Student: The target is the vacuolar-sorting protein SNF8 from Caulochytrium protostelioides, possibly just one domain of it: MPPRRAGIAGLQQRAKDRQEFQKAGAALAQQQLTQLTENLALFRSELDAFARTHRKAILRDPALRASLSDMCASLGIDPLASQKGFFSEWLGVGDFYYELGVQLLELCLVTRDRNGGIIDLTDVVAWINKQRAIPTPVTVADVIQAVKTLAPLGGGLSVITLGSRQLLQSVPRELNTDDQALLTFMADGMVRGVTVEEVVRNFRWSENRAQVCLDHLIGDGILWLDLQSSRPSYWAAMYSLTG

The starting design is a 94-residue minibinder: MDFREEYERAIRKVREKLREIENSDFSPEQKRIIREDGRIAFANIDIRSLIYFLRELRDLDDDDDNRRERRELFREFLRALREYRREFEELLDR

The two are predicted to dock like this:
């Protein structure tokens, strides 16, 4: 270890040492960033190889699909939205999600007149699993991934959130703040009808504001009017699929 | 392969490096750069561990016993990675 120099020469040497540390630090960071890029490419190659080898297991096993999704998410990677669609075209995992996406479109078309183009994801999953011959069940996470897989094709499907519920939307429409508040209230408390009086009481809205909101949702096909009781009640079909 | 040893060794190295830096006349910016380099190095360990894990499981036969074992291995492995990542981030935030 060379002896330290005193005075002005010592200060100049320490300034040089700091400058060289910054350069060495920059070079090390660049080396590690290059290594990171190479390791990410290897990871994508290994994930592709794993998926090709275990295609059948991935299609049969929802837990395995979730684990692979979690693995990619931990690195900020979507294996089905990767550049140029390499994973989705060659892995058959994309075929699973494309086929599921077609089933989602079919479900939405068949039920649109009943629910206004909005369906609770748990009901979607129940319907899909009832229709499929494969014994391994489809999950909510699978439906969400299928919607993402169809997005580049302009499929018109999206997932929206109302309160604690996730819904599959197939008809483009804007739900204003009042619409969302009312539908969330119906979802979180119970899946039953509401009266104008209950809406007014719960939200402290004027009767006119409540009626305008209810009329809009009726017009959109999201709510249905039940006149069997002494007070008209409004029901949301989107929270219950009926055969 | 013992990915836990690799993570624990990396965390120990970063902890020792941070202790040395605190006792040095490095500027605050130099210390920040060293911490950022540690994050990049840790990310490389993360990815290498995932690569090795996928390679270990690639050749596992697809029968019912192996399918259950594979699911459990994925769950444990990903849980361990999250725990190490949390520990590492807490170390860097000191």
């Amino acid at each position: 270890m060379p002896p330290r120099r005193a005075g002005i020469a010592g200060l100049q040497q320490r300034a040089k040492d700091r400058q060289e540390f910054q350069k060495a630090g920059a070079a090390l960071a660049q080396q590690q960033l290059t290594q990171l890029t190479e390791n990410l490419a290897l990871f994508r190659s290994e994930l592709d190889a794993f998926a090709r080898t275990h295609r059948k297991a991935i299609l049969r096993d929802p837990a395995l699909r979730a684990s692979l999704s979690d693995m990619c998410a931990s690195l900020g990677i979507d294996p089905l939205a990767s550049q140029k669609g390499f994973f989705s075209e060659w892995l058959g995992v994309g075929d699973f999600y494309y086929e599921l996406g077609v089933q989602l479109l079919e479900l939405c078309l068949v039920t649109r007149d009943r629910n206004g183009g909005i369906i609770d994801l748990t009901d979607v999953v129940a319907w899909i699993n009832k229709q499929r011959a494969i014994p391994t069940p489809v999950t909510v996470a699978d439906v969400i991934q299928a919607v993402k897989t169809l997005a580049p094709l302009g499929g018109g499907l999206s997932v929206i959130t109302l309160g604690s519920r996730q819904l599959l939307q197939s008809v483009p429409r804007e739900l204003n703040t009042d619409d969302q508040a009312l539908l969330t209230f119906m979802a979180d408390g119970m899946v039953r009808g509401v009266t104008v009086e209950e809406v007014v009481r719960n939200f402290r809205w004027s009767e006119n504001r409540a009626q305008v909101c209810l009329d809009h949702l009726i017009g959109d096909g999201i709510l249905w009017l039940d006149l069997q009781s002494s007070r008209p009640s409004y029901w949301a079909a989107m929270y219950s699929l009926t055969g | 392969m013992d990915f836990r040893e690799e993570y624990e060794r990396a965390i120990r190295k970063v902890r020792e490096k941070l202790r040395e830096i605190e006792n040095s006349d490095f500027s605050p910016e130099q210390k920040r750069i060293i911490r950022e380099d540690g994050r990049i190095a840790f990310a490389n360990i993360d990815i290498r561990s995932l690569i090795y894990f996928l390679r270990e499981l690639r050749d596992l036969d697809d029968d019912d016993d192996n399918r259950r074992e594979r699911r459990e291995l994925f769950r444990e492995f990903l849980r361990a990675l999250r725990e190490y990542r949390r520990e590492f981030e807490e170390l860097l935030d000191r």

Where does it sit?

Tutor: Its second and third helices lie along a largely helical stretch of the target, from F21 to L75, that mixes hydrophobic and polar side chains. Every structure here, and every gain, loss or tie, is a computed estimate rather than a measurement. Each design mutates the baseline, the best binder so far.

Student: What do L54I and F74V do?

Tutor: They are expected to reduce affinity. Binder L54, in helix 2, touches target F43, E46, L47, F50 and M71; isoleucine loses F43 and M71. Binder F74, in helix 3, reaches target F50, L64, S67, L68 and M71; valine keeps only S67. Both probably fill this hydrophobic patch less well.

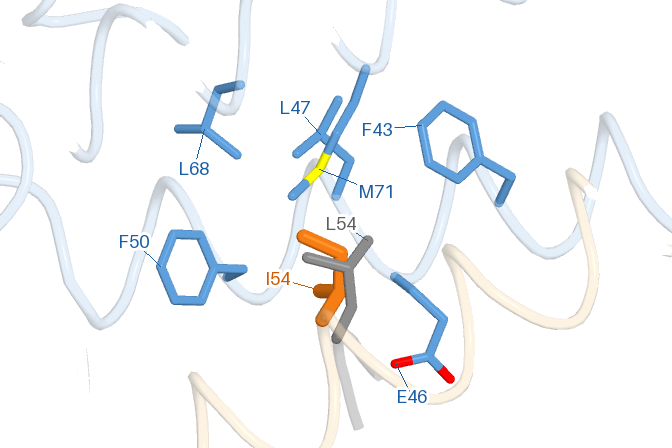
L54I near target F43, F50 and M71, with the old side chain gray, the new one orange and target residues blue. Throughout, dashed lines are the polar contacts of just the one model drawn; only those that persist from model to model count as bonds in the text.

Student: What about D37S, F53L and R85H?

Tutor: Predicted affinity falls sharply, with no reliable binding arrangement. In the baseline, F53 rests on target M71, D37 grazes target G25, L28 and A29, and R85 grazes target S74. These few contacts don't explain so large a loss.

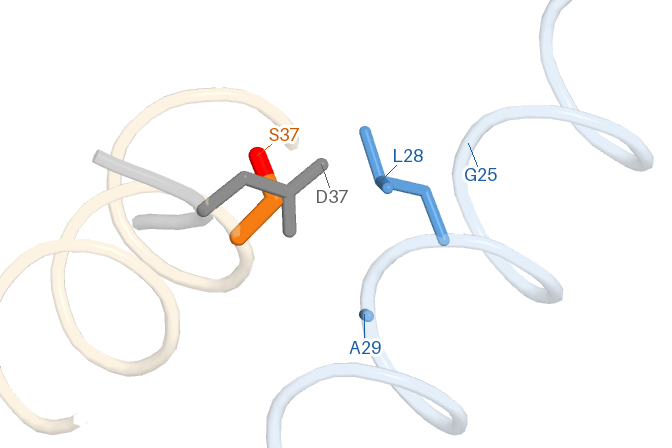
D37S overlaid on the baseline pose, near target G25, L28 and A29.

Student: And I34W, R55H and R85F?

Tutor: They come out far behind in the prediction, and the binder's placement is uncertain. Binder I34 lies against target F21, and R55 forms a salt bridge with target E46. Shorter and mostly neutral, histidine would struggle to replace that bridge, though the other mutations may also matter.

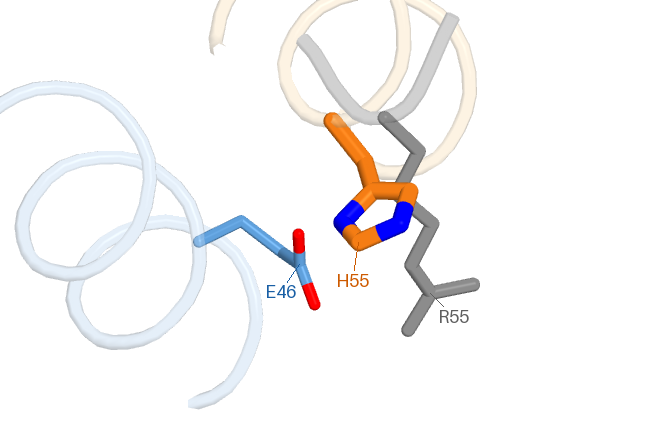
R55H overlaid on the baseline pose, beside target E46.

Student: Suppose we make N44M, L54Y and R85H.

Tutor: That is expected to reduce affinity greatly, leaving no dependable pose. Binder N44 hydrogen-bonds to target N39 and the backbone of Q32 and L36, a role methionine cannot fill. Tyrosine may also crowd the snug site around binder position 54.

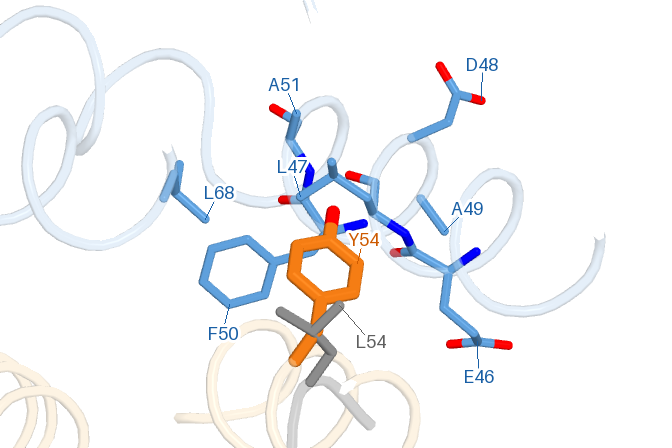
L54Y overlaid on the baseline pose, near target E46, L47 and F50.

Student: How do I34M and R85N fare?

Tutor: Predicted affinity drops steeply, and no convincing complex emerges. The original residues only meet target F21 and brush target S74, respectively, so the contacts offer little explanation.

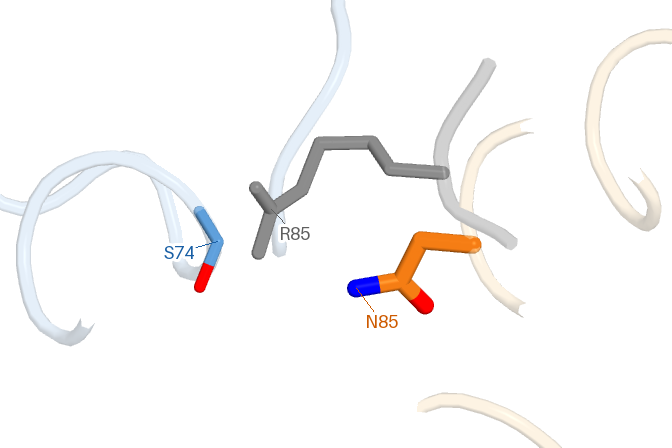
R85N beside target S74.

Student: What happens with A43S and R55F?

Tutor: The pair lands far behind in the prediction, without a trustworthy pose. Binder A43 only skims target L36. Phenylalanine cannot supply R55's charge pairing with target E46, a plausible but unisolated cause.

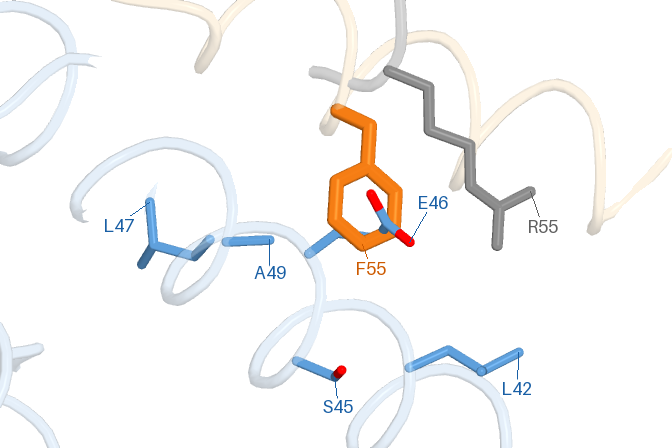
R55F overlaid on the baseline pose, near target L42, E46 and A49.

Student: And L57Y, R70P and F74W?

Tutor: Predicted affinity falls. Binder Y57 keeps the backbone hydrogen bond to target H54, but P70 loses arginine's contact with target L64, and proline may distort helix 3. Despite its size, W74 loses target F50.

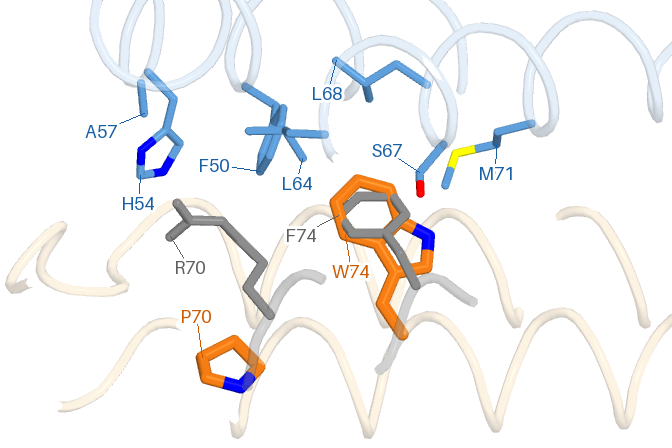
F74W and R70P near target F50, L64, L68 and M71.

Student: What do D37V and L50A do?

Tutor: They are expected to enhance affinity greatly, and this becomes the baseline. Where aspartate hardly made contact, binder V37 settles against target L28 and A29, a nonpolar surface that should suit valine. Binder A50 keeps target F43 but gives up M71 and L75. Nearby, binder I33 gains target F21 and I40 gains A29. Less bulk at 50 may help the helix seat, but the two mutations' effects can't be separated.

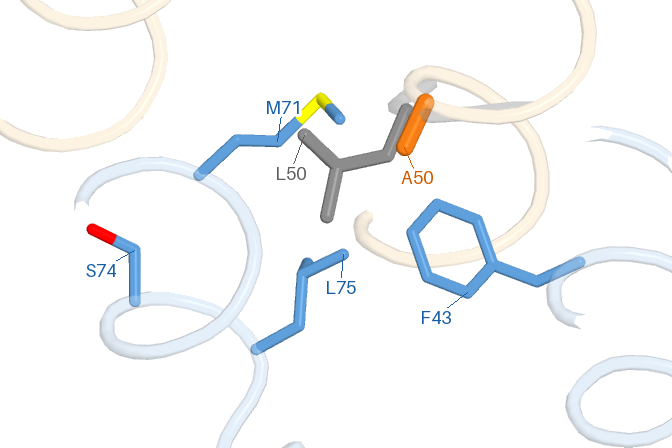
L50A near target F43, M71 and L75.

Student: From there, what about R55L and L78T?

Tutor: Predicted affinity plunges, with no credible pose. Leucine cannot form the salt bridge to target E46, and threonine offers less hydrophobic surface where binder L78 meets target D70 and M71. Either could be responsible.

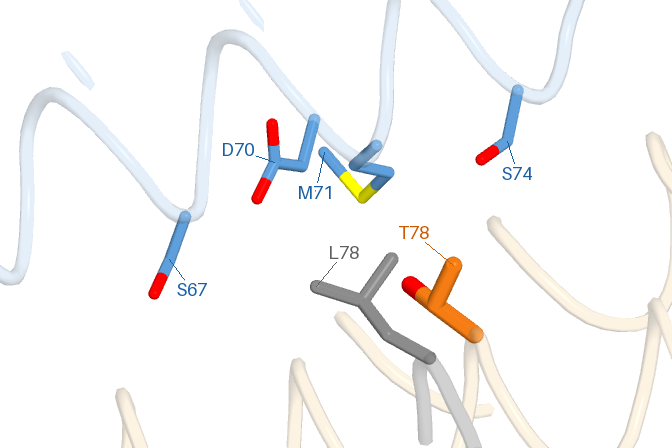
L78T overlaid on the baseline pose, near target D70 and M71.

Student: And N44R, R55N and R58L?

Tutor: These come out far behind in the prediction, and the binder finds no clear placement. Both arginines that pair with target E46 are gone, and the long arginine at 44 probably cannot reproduce asparagine's close hydrogen bonds.

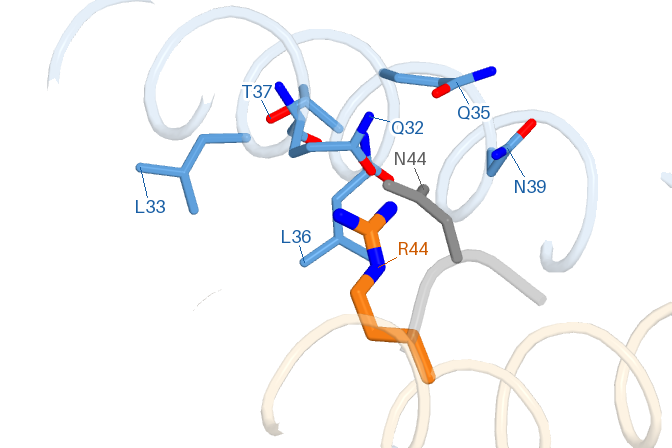
N44R overlaid on the baseline pose, near target Q32, L36 and N39.

Student: How about I33D, L54Y and R85N?

Tutor: They are expected to reduce affinity sharply; the pose is again unresolved. Aspartate puts a charge where binder I33 covers target F21, Q22 and G25. Tyrosine may again be too bulky, and asparagine may fall short of the target S74 backbone, which R85 hydrogen-bonds in this baseline.

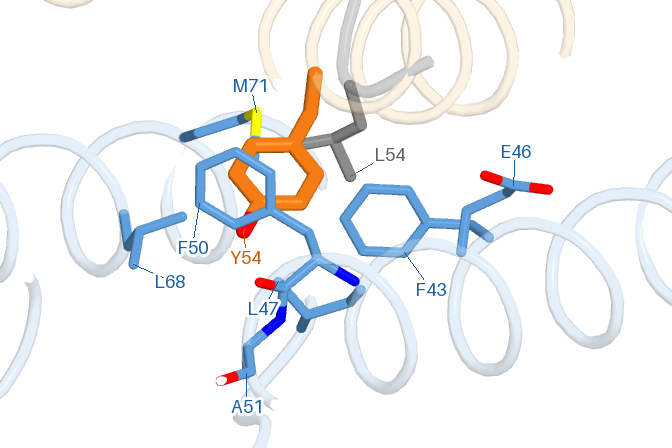
L54Y overlaid on the baseline pose, near target F43, F50 and M71.

Student: What do Q30E, R58I and D61G do?

Tutor: Predicted affinity rises, so all three join the baseline. Binder E30 still touches target F21. Binder I58 trades the E46 salt bridge and contacts with T53 and H54 for nonpolar packing on target A49 and F50. In the binder's loop, G61 makes a backbone hydrogen bond to target H54, perhaps helped by glycine's flexibility, where aspartate had no lasting contact. The gain belongs to the set, but it shows that R58's bridge is dispensable while R55's remains.

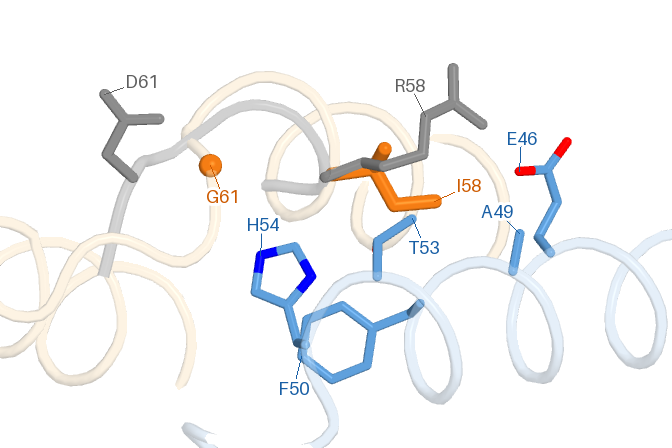
R58I and D61G near target A49, F50 and H54.

Student: And I40L, D46Q and F74L?

Tutor: The design comes out behind in the prediction. Binder L40 retains target A29, Q32 and L33, and position 46 still just brushes target L75. The clearest change is that binder L74 keeps only target S67, losing L64, L68 and M71, which suggests the ring's reach matters.

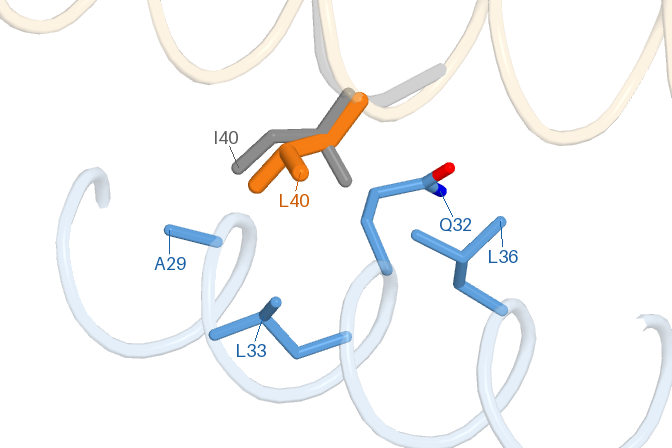
I40L near target A29, Q32 and L33.

Student: What if I40L comes with R32E?

Tutor: Predicted affinity falls a long way. Binder position 32 has no stable target contact either way. Binder L40 loses target L33, and binder A41 loses target Q32. Leucine's shape may fit less well, but these small changes hardly account for the size of the drop.

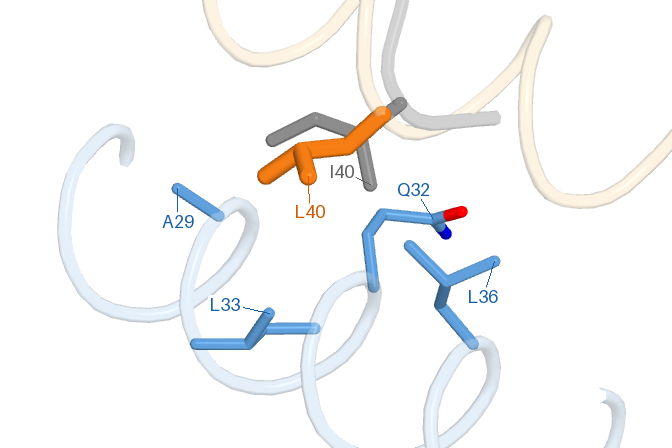
I40L beside target A29, Q32, L33 and L36.

Student: What about K17I, S49A and L57V?

Tutor: Predicted affinity is essentially unchanged, so the baseline stays. Binder positions 17 and 49 make no consistent target contact, and valine touches target F50 as leucine does. A few contacts elsewhere come and go.

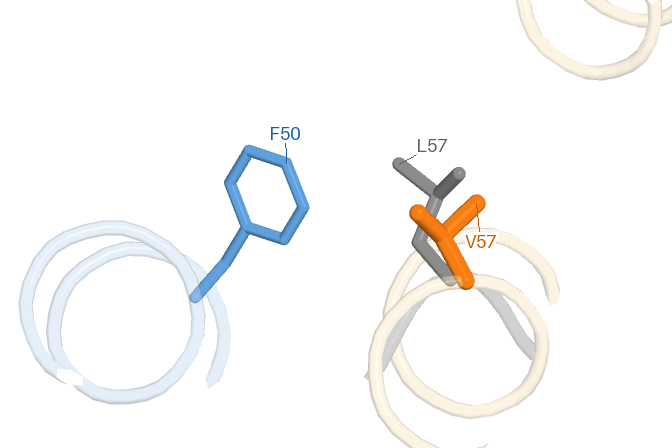
L57V beside target F50.

Student: And D46E, D62E and L81R?

Tutor: They are expected to reduce affinity greatly, and the binder shifts position. None of the new residues holds a contact. Binder D62's packing and backbone hydrogen bond with target H54 disappear, as does L81's packing on target S74 and L75. Charged arginine probably suits that leucine surface poorly.

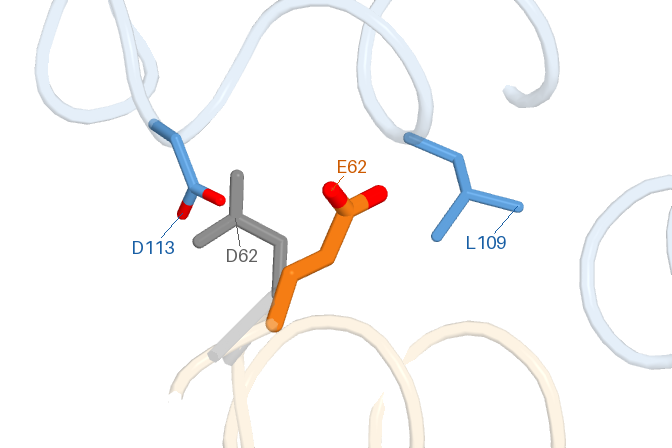
D62E with the old binder overlaid on the new pose, near target L109 and D113.

Student: How do I40V, N44F and R55L fare?

Tutor: They fall far behind in the prediction, with no believable complex. Valine shortens the side chain facing target A29, Q32 and L33, phenylalanine cannot make N44's hydrogen bonds, and leucine cannot pair with target E46.

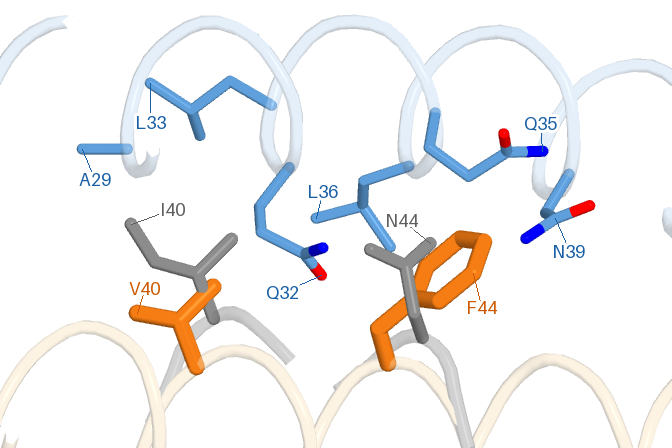
N44F and I40V overlaid on the baseline pose, near target Q32, L36 and N39.

Student: Which design is best overall?

Tutor: The one carrying Q30E, D37V, L50A, R58I and D61G, which has a confidently modelled interface and comes out far ahead of the start in the prediction: MDFREEYERAIRKVREKLREIENSDFSPEEKRIIREVGRIAFANIDIRSAIYFLRELIDLGDDDDNRRERRELFREFLRALREYRREFEELLDR

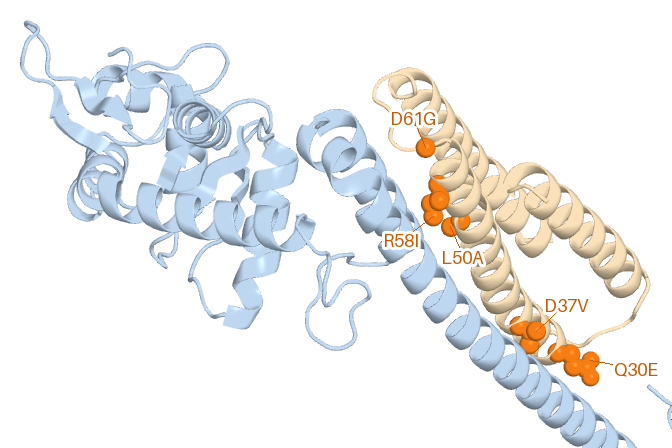
The final complex, with the target pale blue, the binder pale orange and side chains that differ from the start as orange spheres.

Student: So what does this target want from a binder?

Tutor: The predictions favor well-fitted hydrophobic side chains along helices 2 and 3. Binder I33 and I34 cover target F21, V37 and I40 line target L28 to L33, and I47, small A50, I51 and L54 gather around target F43. Binder I58 meets target A49 and F50, while F74, L78 and L81 cover target L64 to L75. They also favor polar anchors: N44 for hydrogen bonds around target Q32 and N39, R55 for target E46, and the G61 and D62 backbone for target H54.

They argue against replacing N44 or R55, reshaping I40, L54 or F74, and putting charge at 33 or 81. Replacing R85 also accompanies large predicted losses, for unclear reasons. Since mutations always come in groups, each of these preferences is an inference.